An arginine stood out among the acidic and hydrophobic side chains of a helical site on the crAss001_48 related protein of Streptococcus equi, the target of an antibody Fv. All structures and binding outcomes described here were computed, with no experimental measurement behind them.

Target sequence: MMFKKRIKDGKNHAIITGGAGYKTEDNKMKPHQKRFVEEYRQLTQRLSKLDKMLKKYAQGTLGFEPDCPIRLLQEQRRVMSEYVDILEARAKFEGVDLE

Starting Fv: VH: EVKLHQSGAELVNPGASVKISCKAPGYILTHSNLEWVKQRPGHGLEWIGEINTANGFTNYNEKFKDKATFTADTSSNTAYMQLSSLTSDDSAVYYCAKRSPLYWGQGTTVTVSS VL: DIELTQSPSSMYASLGERVTITCKASQDVGIYLNWFQQKPGKSPKTLIYHAAVLGDGVPSRFSGSGSGQDYSLIISSLEFEDMGIYYCLQSYGGSWTFGGGTKLELK

Predicted structure:
């Protein structure tokens, strides 16, 4: 009943698992940190794919015409890049290794 | 650590063109654009624009769109800025910079003989 | 364009003193306020990016704070190597703009 403080701490080693107190390994990432790293990995992979397509478009070697305006795809690229930048900044504050 | 290496100083005649390079290890240019900045004594710093070296797309400060042209060689992670129709107002130190984390090149001094 | 007004334009400070430099933006720039230092004849060196993130290799005596339109760079205890010119830079939206600089001199 009085565990609301644990939710707000943000640095927890899973002390809250129903009172078991075990579970935190020294080097083991928490579940939300694993999701964070995976989100970052997927985002950077998708950004790389978008950049490859945009490069072919700029060179005139893309084998099809995109269904949406190229300017919109450039804007999507910009937004994705800003998201990557934010995730990298968060990793520094949260002590997460993105490698 | 991020390192940006720019080409050396240039002494050029009025009306000519000059091309400045900015080279970085490949891993630092795939996530962020490369920025170009002009610095003159008494005039502060001015953003010229940016290029994504992975796809070649550019965004220019309107003030410089008829002065500067950005290109890139994605295989070498090298960006270029060409300055055309040079005048004495173009004499400055030019920097490339990575947007995030923010890192600066060492600068390239361009001197337009008067 | 987003204007950045730095204050002061120059200042004198003693070793060990707490120094505060301010940057006021003409509109809300969120976290997209950055600080860098430049010494005569040298390239810029990033101190703070994203308003409060310390640059690589930057001493912990440097910190950044603020949001919206009002931002500060703080040097908690001035050292001799901290002499130089300090600039703010906004990277919000489609273009960058720079503050006018703050020259920090000893004494």
């Amino acid at each position: 009943m009085m565990f609301k403080k644990r939710i707000k701490d943000g640095k927890n080693h899973a002390i809250i698992t129903g009172g078991a107190g075990y579970k935190t390994e020294d080097n083991k990432m928490k579940p939300h940190q694993k999701r964070f790293v995976e989100e970052y990995r997927q985002l950077t992979q998708r950004l790389s794919k978008l950049d490859k397509m945009l490069k072919k478009y700029a060179q005139g070697t893309l084998g099809f015409e995109p269904d949406c305006p190229i300017r919109l795809l450039q804007e999507q690229r910009r937004v994705m890049s800003e998201y990557v930048d934010i995730l990298e900044a968060r990793a520094k504050f949260e002590g997460v290794d993105l490698e | 650590e991020v390192k940006l290496h720019q080409s050396g100083a240039e002494l050029v005649n009025p009306g000519a063109s000059v091309k400045i390079s900015c080279k970085a290890p490949g891993y630092i240019l795939t996530h962020s654009n490369l920025e170009w900045v002009k610095q003159r004594p008494g005039h502060g710093l001015e953003w010229i624009g940016e290029i994504n070296t992975a796809n070649g797309f550019t965004n220019y400060n309107e003030k410089f769109k008829d002065k500067a042209t950005f290109t890139a060689d994605t295989s070498s992670n090298t960006a270029y800025m060409q300055l055309s129709s040079l005048t004495s107002d173009d004499s400055a130190v030019y920097y490339c910079a990575k947007r995030s984390p923010l890192y600066w090149g060492q600068g390239t001094t361009v001197t337009v003989s008067s | 364009d987003i204007e950045l007004t730095q204050s002061p334009s120059s200042m004198y400070a003693s070793l060990g003193e707490r120094v505060t430099i301010t940057c006021k933006a003409s509109q809300d720039v969120g976290i997209y306020l950055n600080w860098f230092q430049q010494k005569p004849g040298k390239s810029p060196k990033t101190l703070i990016y994203h308003a409060a993130v310390l640059g690589d290799g930057v001493p912990s005596r440097f910190s950044g704070s603020g949001s919206g339109q009002d931002y500060s760079l703080i040097i908690s205890s001035l050292e001799f190597e901290d002499m130089g010119i300090y600039y703010c830079l906004q990277s919000y939206g489609g273009s960058w703009t720079f503050g006018g600089g703050t020259k920090l001199e000893l004494k």

Numbering ran sequentially along each chain. Binder residues carry the label VH or VL, and unlabelled residues belong to the target.

After VH N52V, in CDR-H2, the Fv was predicted to bind more tightly. The starting design could not be placed reliably on the target, whereas the mutant settled with the valine against R77. A small apolar side chain may have suited the arginine's aliphatic stem. This mutant became the working design.

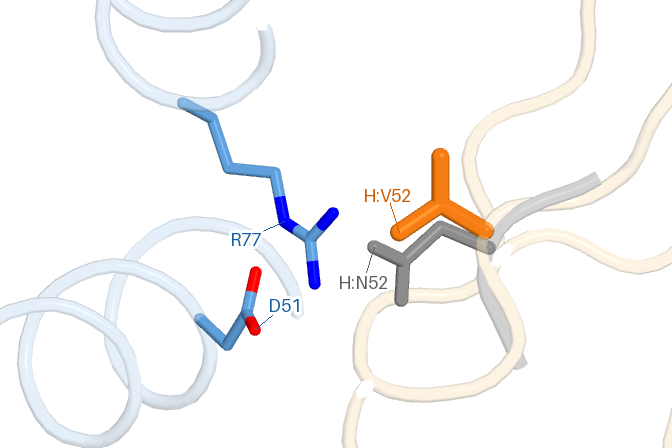
VH N52V near D51 and R77, with the old side chain in gray, the new in orange and target residues in blue. The close-ups each come from a single predicted structure, whose polar contacts are dashed; the text follows the consensus of the predictions, so the two can differ.

VH S100N with VL H50Y was modelled as affinity-enhancing. Both original residues had rested against D85. The CDR-H3 asparagine kept that contact and hydrogen-bonded to E82 and D85, while the CDR-L2 tyrosine hydrogen-bonded to E82 and lay over I86 and A89. VH H31 gained L47, and VL I31 left I86. Neutral donors plausibly suited this acidic patch, although neither substitution was isolated. Both were carried forward.

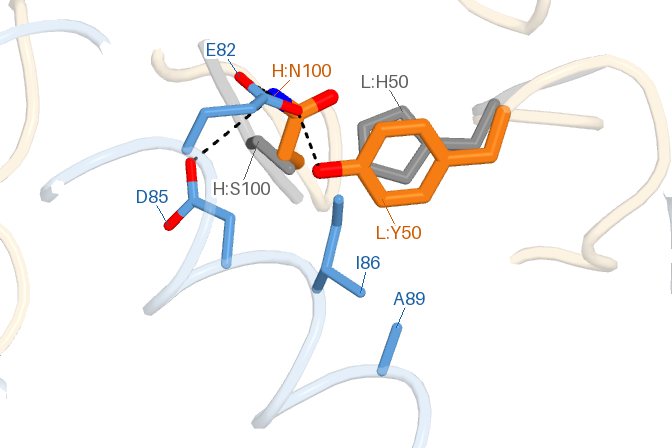
VL H50Y and VH S100N near E82, D85, I86 and A89, with the old binder superposed on the new pose.

The predicted effect of VH N100E with VL H50Y's tyrosine exchanged for asparagine (VL Y50N) was greatly reduced target engagement. The replaced residues had both bonded to the acidic patch, and the mutant had no dependable binding mode. Glutamate may have been repelled by E82 and D85, and the shorter VL side chain may have fallen short of them. Neither was kept.

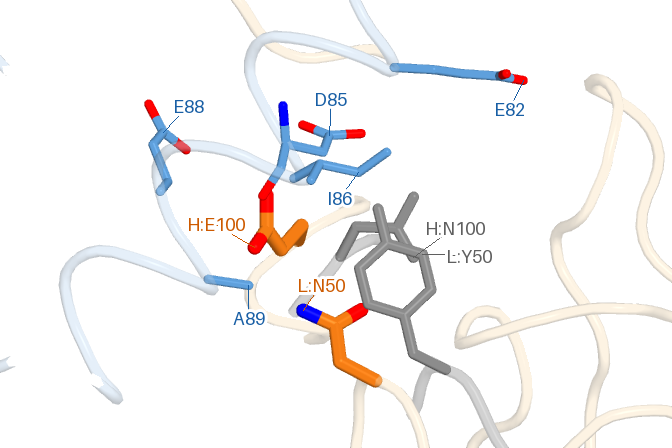
VL Y50N and VH N100E with E82, D85, I86, E88 and A89.

After VH A54Y, binding was expected to be far looser, and alanine was retained. The CDR-H2 alanine had touched D51. Tyrosine reached both D51 and K52, but VH N55 lost its packing against D51, suggesting that the ring crowded its neighbour.

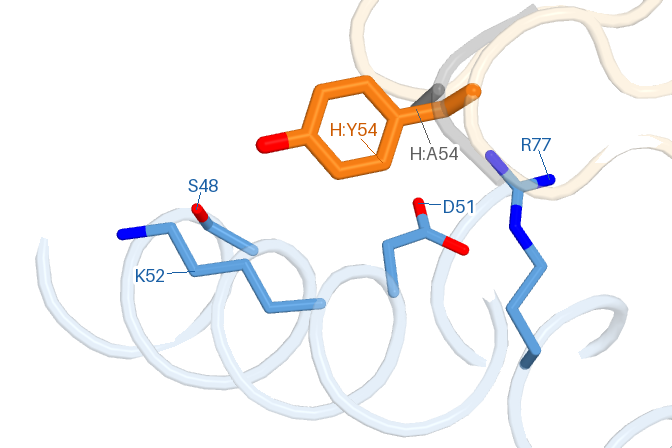
VH A54Y with S48, D51, K52 and R77.

VL A52K was computed to be roughly affinity-neutral. Neither alanine nor lysine made a persistent target contact from this CDR-L2 position, so the added charge apparently found no partner. The working design was unchanged.

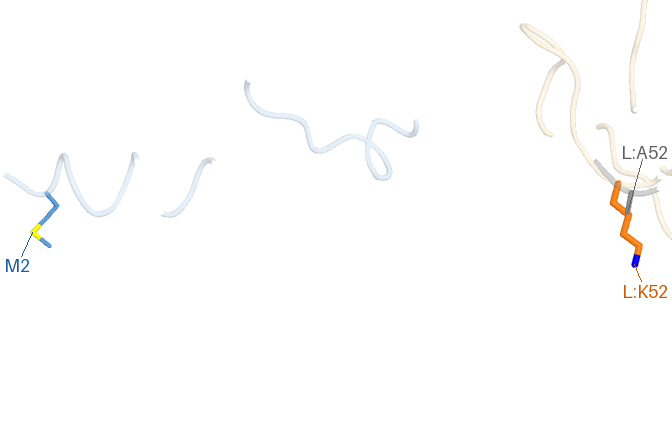
VL A52K with target M2.

With VL Y50W, predicted engagement fell below that of the working design. Tyrosine had bonded to E82 and covered I86 and A89; tryptophan instead lay against E88, A89 and K92 in a shifted pose. The packing of VH N100 against D85 and of VL Y32 against E82 was lost, as was the salt bridge from VL D56 to K92. The larger ring probably fitted only by displacing the Fv, and tyrosine stayed.

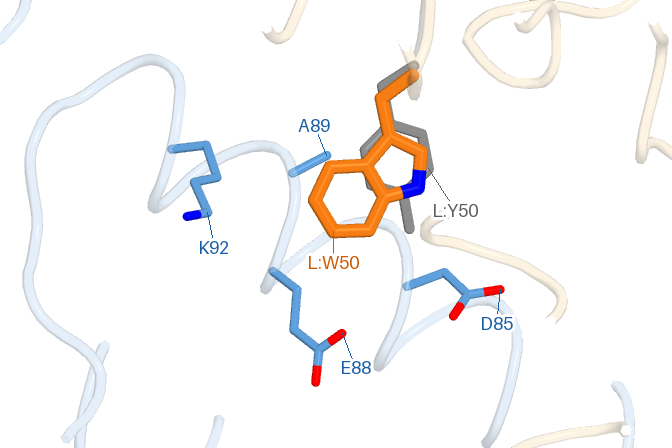
VL Y50W near D85, E88, A89 and K92, with the old binder superposed on the new pose.

After VH V52W with VH F57M, the Fv was predicted to bind far more loosely. Tryptophan added R78 to the valine's R77 contact, but methionine kept only Q74 where phenylalanine had also covered L54 and A58. VH H31 lost L47, while VL L54 gained a backbone hydrogen bond to K92. Lost aromatic packing, added bulk or both could have been responsible, and the pair was dropped.

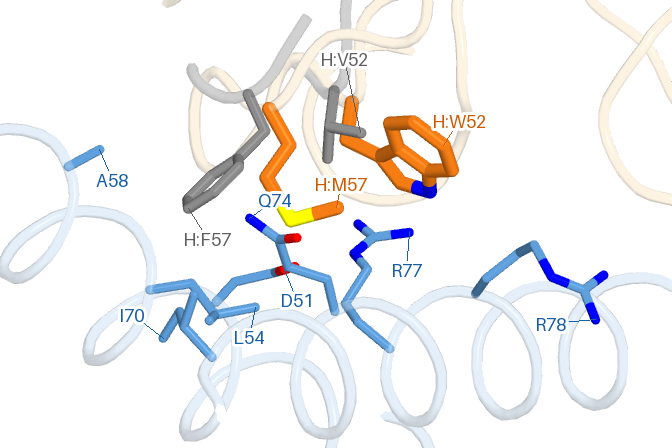
VH F57M and VH V52W with L54, A58, Q74, R77 and R78.

VH V52K with VL L54Y was modelled as strongly affinity-reducing and was not kept. No reliable pose remained. The VL leucine had made no lasting contact, whereas the valine had touched R77, so repulsion between lysine and arginine was a plausible cause, though not an isolated one.

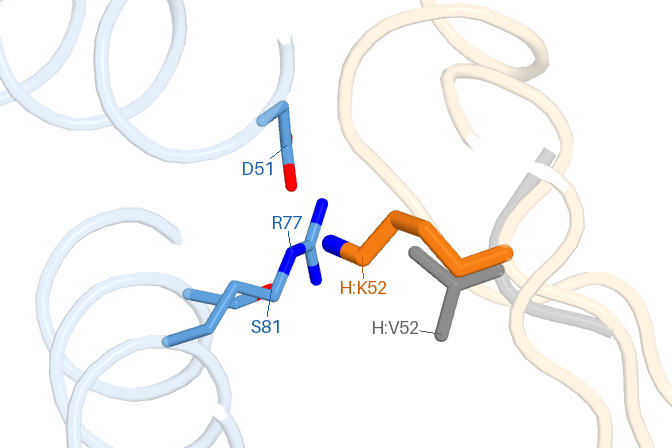
VH V52K near D51, R77 and S81, with the mutant superposed on the earlier pose.

VH H31K with VH N55F sharply lowered computed engagement. The CDR-H1 histidine had contacted L47 and V84, hydrogen-bonded to D85 and made backbone hydrogen bonds with R77 and S81. The CDR-H2 asparagine had bonded to D51 while nestling against it, L54 and K55. The mutant could not be placed with confidence, perhaps because a flexible cation and an apolar ring reproduced neither fit. Both original residues stayed.

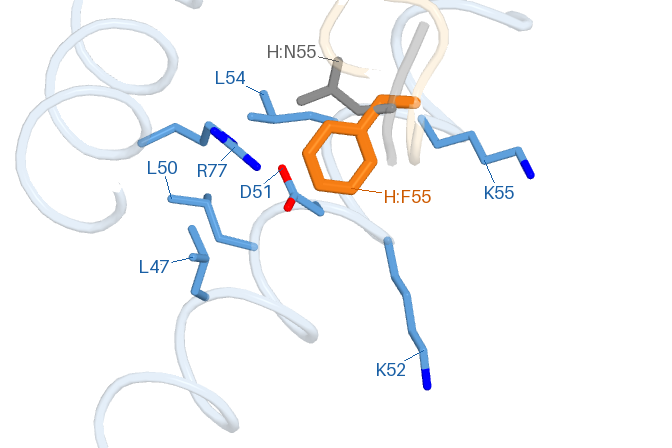
VH N55F near D51, L54, K55 and R77, with the mutant superposed on the earlier pose.

After VH N55D with VL V53I, weaker binding was predicted, and the working design stood. Aspartate kept the asparagine's packing but replaced its hydrogen bond with a like charge beside D51. Isoleucine touched F93 as valine had, leaving carboxylate repulsion as the likelier explanation.

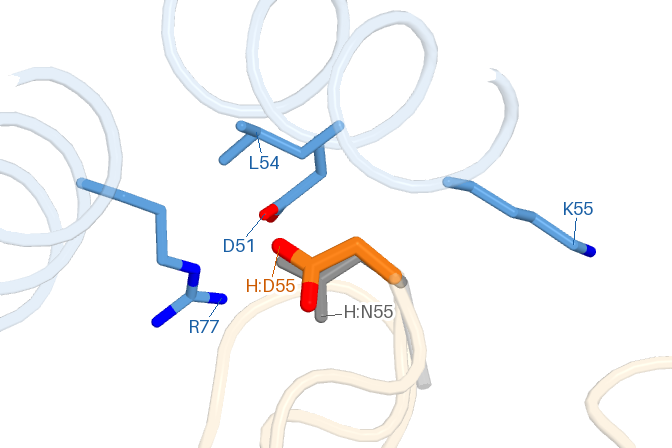
VH N55D with D51, L54, K55 and R77.

VH R99K with VL V53I was computed to be affinity-enhancing, and both entered the working design. In CDR-H3, arginine had grazed D85, and lysine grazed E82 instead. The CDR-L2 isoleucine again met F93 and may have covered the ring more fully, but these small contact changes did not show which substitution helped.

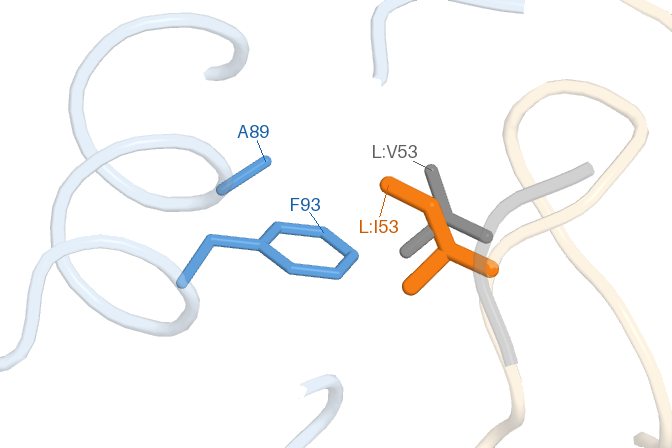
VL V53I with A89 and F93.

VH T30I with VL Y32S left predicted engagement about the same and was not adopted. Isoleucine, like threonine, only brushed D51 and R77. Serine gave up the CDR-L1 tyrosine's packing and hydrogen bond with E82, and VH N100 and VL Y50 also lost their bonds to it. Either those bonds contributed little or the isoleucine compensated in a way the contacts did not reveal.

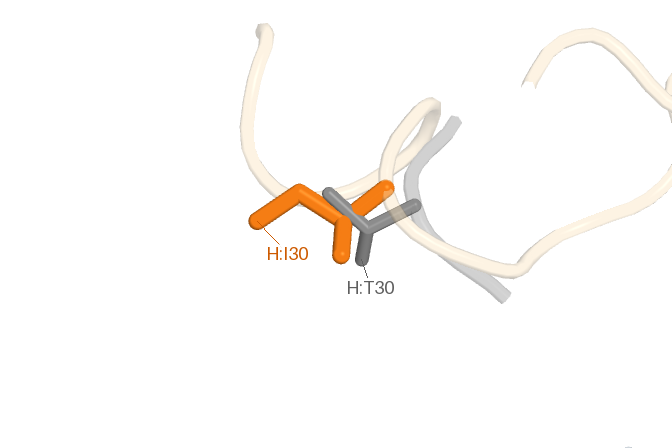
VH T30I, with no target residue near enough to draw.

After VH T30Y with VH N55Y, binding was expected to be much weaker. VH Y30 turned a glancing contact into a backbone hydrogen bond with R77. VH Y55 lost D51, kept L54 and K55, and reached Q74 and R77. The pose shifted, separating VH H31 from V84, VH V52 from R77 and VH F57 from L54. The added bulk seemed to dislodge neighbouring contacts, and the mutant was discarded.

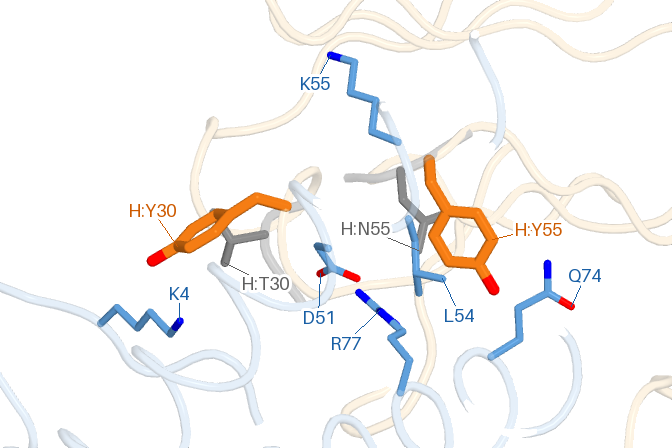
VH N55Y and VH T30Y with D51, L54, K55, Q74 and R77.

VH N55K with VL Y50F was modelled as severely affinity-reducing and was set aside. The replaced side chains had hydrogen-bonded to D51 and E82, respectively, and no convincing pose survived. Phenylalanine lacked the donor hydroxyl, and lysine, although opposite in charge to D51, may have been too long or too near K55.

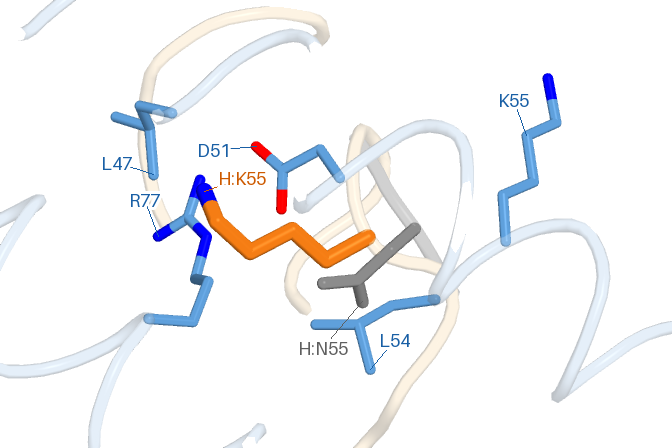
VH N55K near D51, L54, K55 and R77, with the mutant superposed on the earlier pose.

With VH T30D and VH N55W, computed engagement fell far below that of the working design. Aspartate brushed only D51, without the threonine's light contact with R77. Tryptophan preserved the asparagine's contacts, including the D51 hydrogen bond, and added Q74. However, VH F57 lost L54 and A58, and VH H31 lost V84, suggesting that a donor here also had to be compact. Neither was kept.

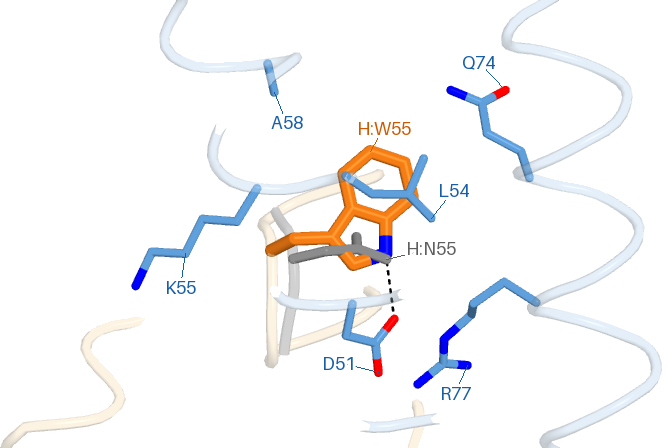
VH N55W with D51, L54, K55, A58, Q74 and R77.

After VL I31F with VL Y49V, the Fv was predicted to bind much more loosely, and the pair was rejected. VL position 31 made no stable contact with either side chain, and the framework valine lost only the tyrosine's faint contact with K92. VH N100 and VL Y50 lost their E82 hydrogen bonds, but that loss had been tolerated earlier, so the contacts did not explain the size of the drop.

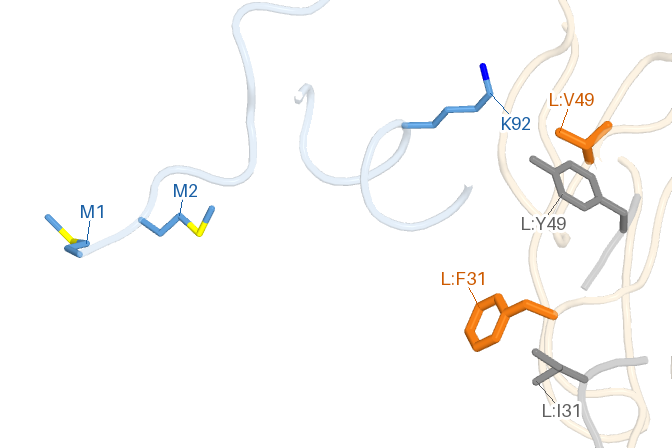
VL I31F and VL Y49V with M1, M2 and K92.

VH K99H was computed to be affinity-reducing, and lysine stayed. Histidine lost the lysine's slight contact with E82, and VH N100 lost its bond to that residue, although VH N33 gained one to R77. A flexible positive charge may have better suited the edge of the acidic patch.

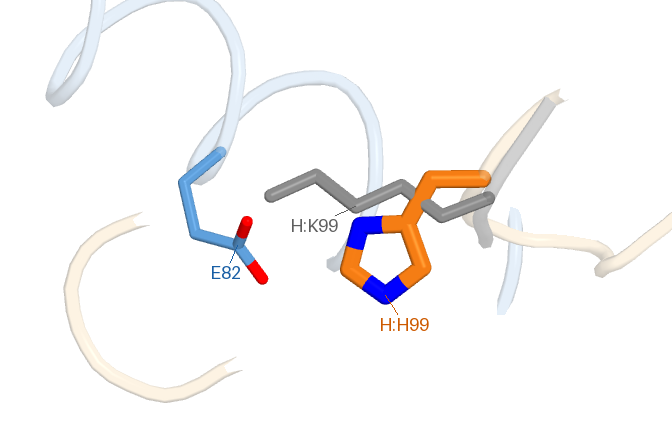
VH K99H with E82.

The best design overall combined VH N52V, VH R99K, VH S100N, VL H50Y and VL V53I. It was predicted to bind far better than the starting Fv, with moderate confidence in its modelled interface.

Final Fv: VH: EVKLHQSGAELVNPGASVKISCKAPGYILTHSNLEWVKQRPGHGLEWIGEIVTANGFTNYNEKFKDKATFTADTSSNTAYMQLSSLTSDDSAVYYCAKKNPLYWGQGTTVTVSS VL: DIELTQSPSSMYASLGERVTITCKASQDVGIYLNWFQQKPGKSPKTLIYYAAILGDGVPSRFSGSGSGQDYSLIISSLEFEDMGIYYCLQSYGGSWTFGGGTKLELK

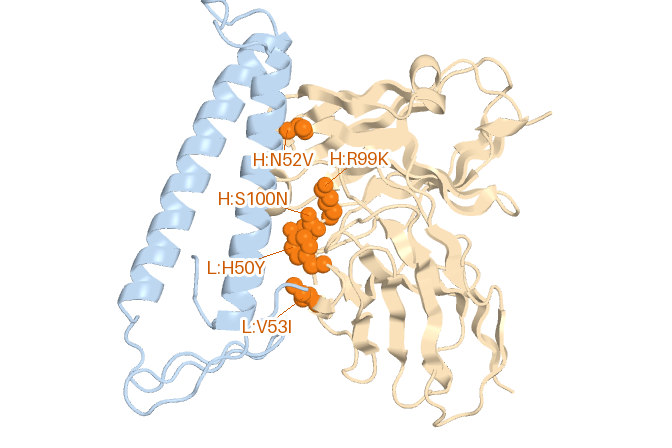
The final complex, with the target in pale blue, the binder in pale orange and side chains that differ from the start as orange spheres.

The predictions favored compact residues in CDR-H2: VH V52 against R77, VH A54 beside D51, and VH N55 as a neutral donor to D51. Broader packing came from the rings of VH F57, over L54, A58, I70 and Q74, and VH H31, against T44, L47 and V84. At E82 and D85 they favored the neutral donors VH N100 and VL Y50, with cationic VH K99 nearby; VL Y32 also bonded to E82 but appeared replaceable in one paired mutant. Aliphatic VL I53 on F93 and acidic VL D56 opposite K92 completed the interface. They disfavored extra bulk at VH 54 and VL 50 and, on the evidence of paired substitutions only, large rings at VH 52 or VH 55, loss of the VH F57 ring, and like charges facing D51, R77 or the E82 and D85 patch.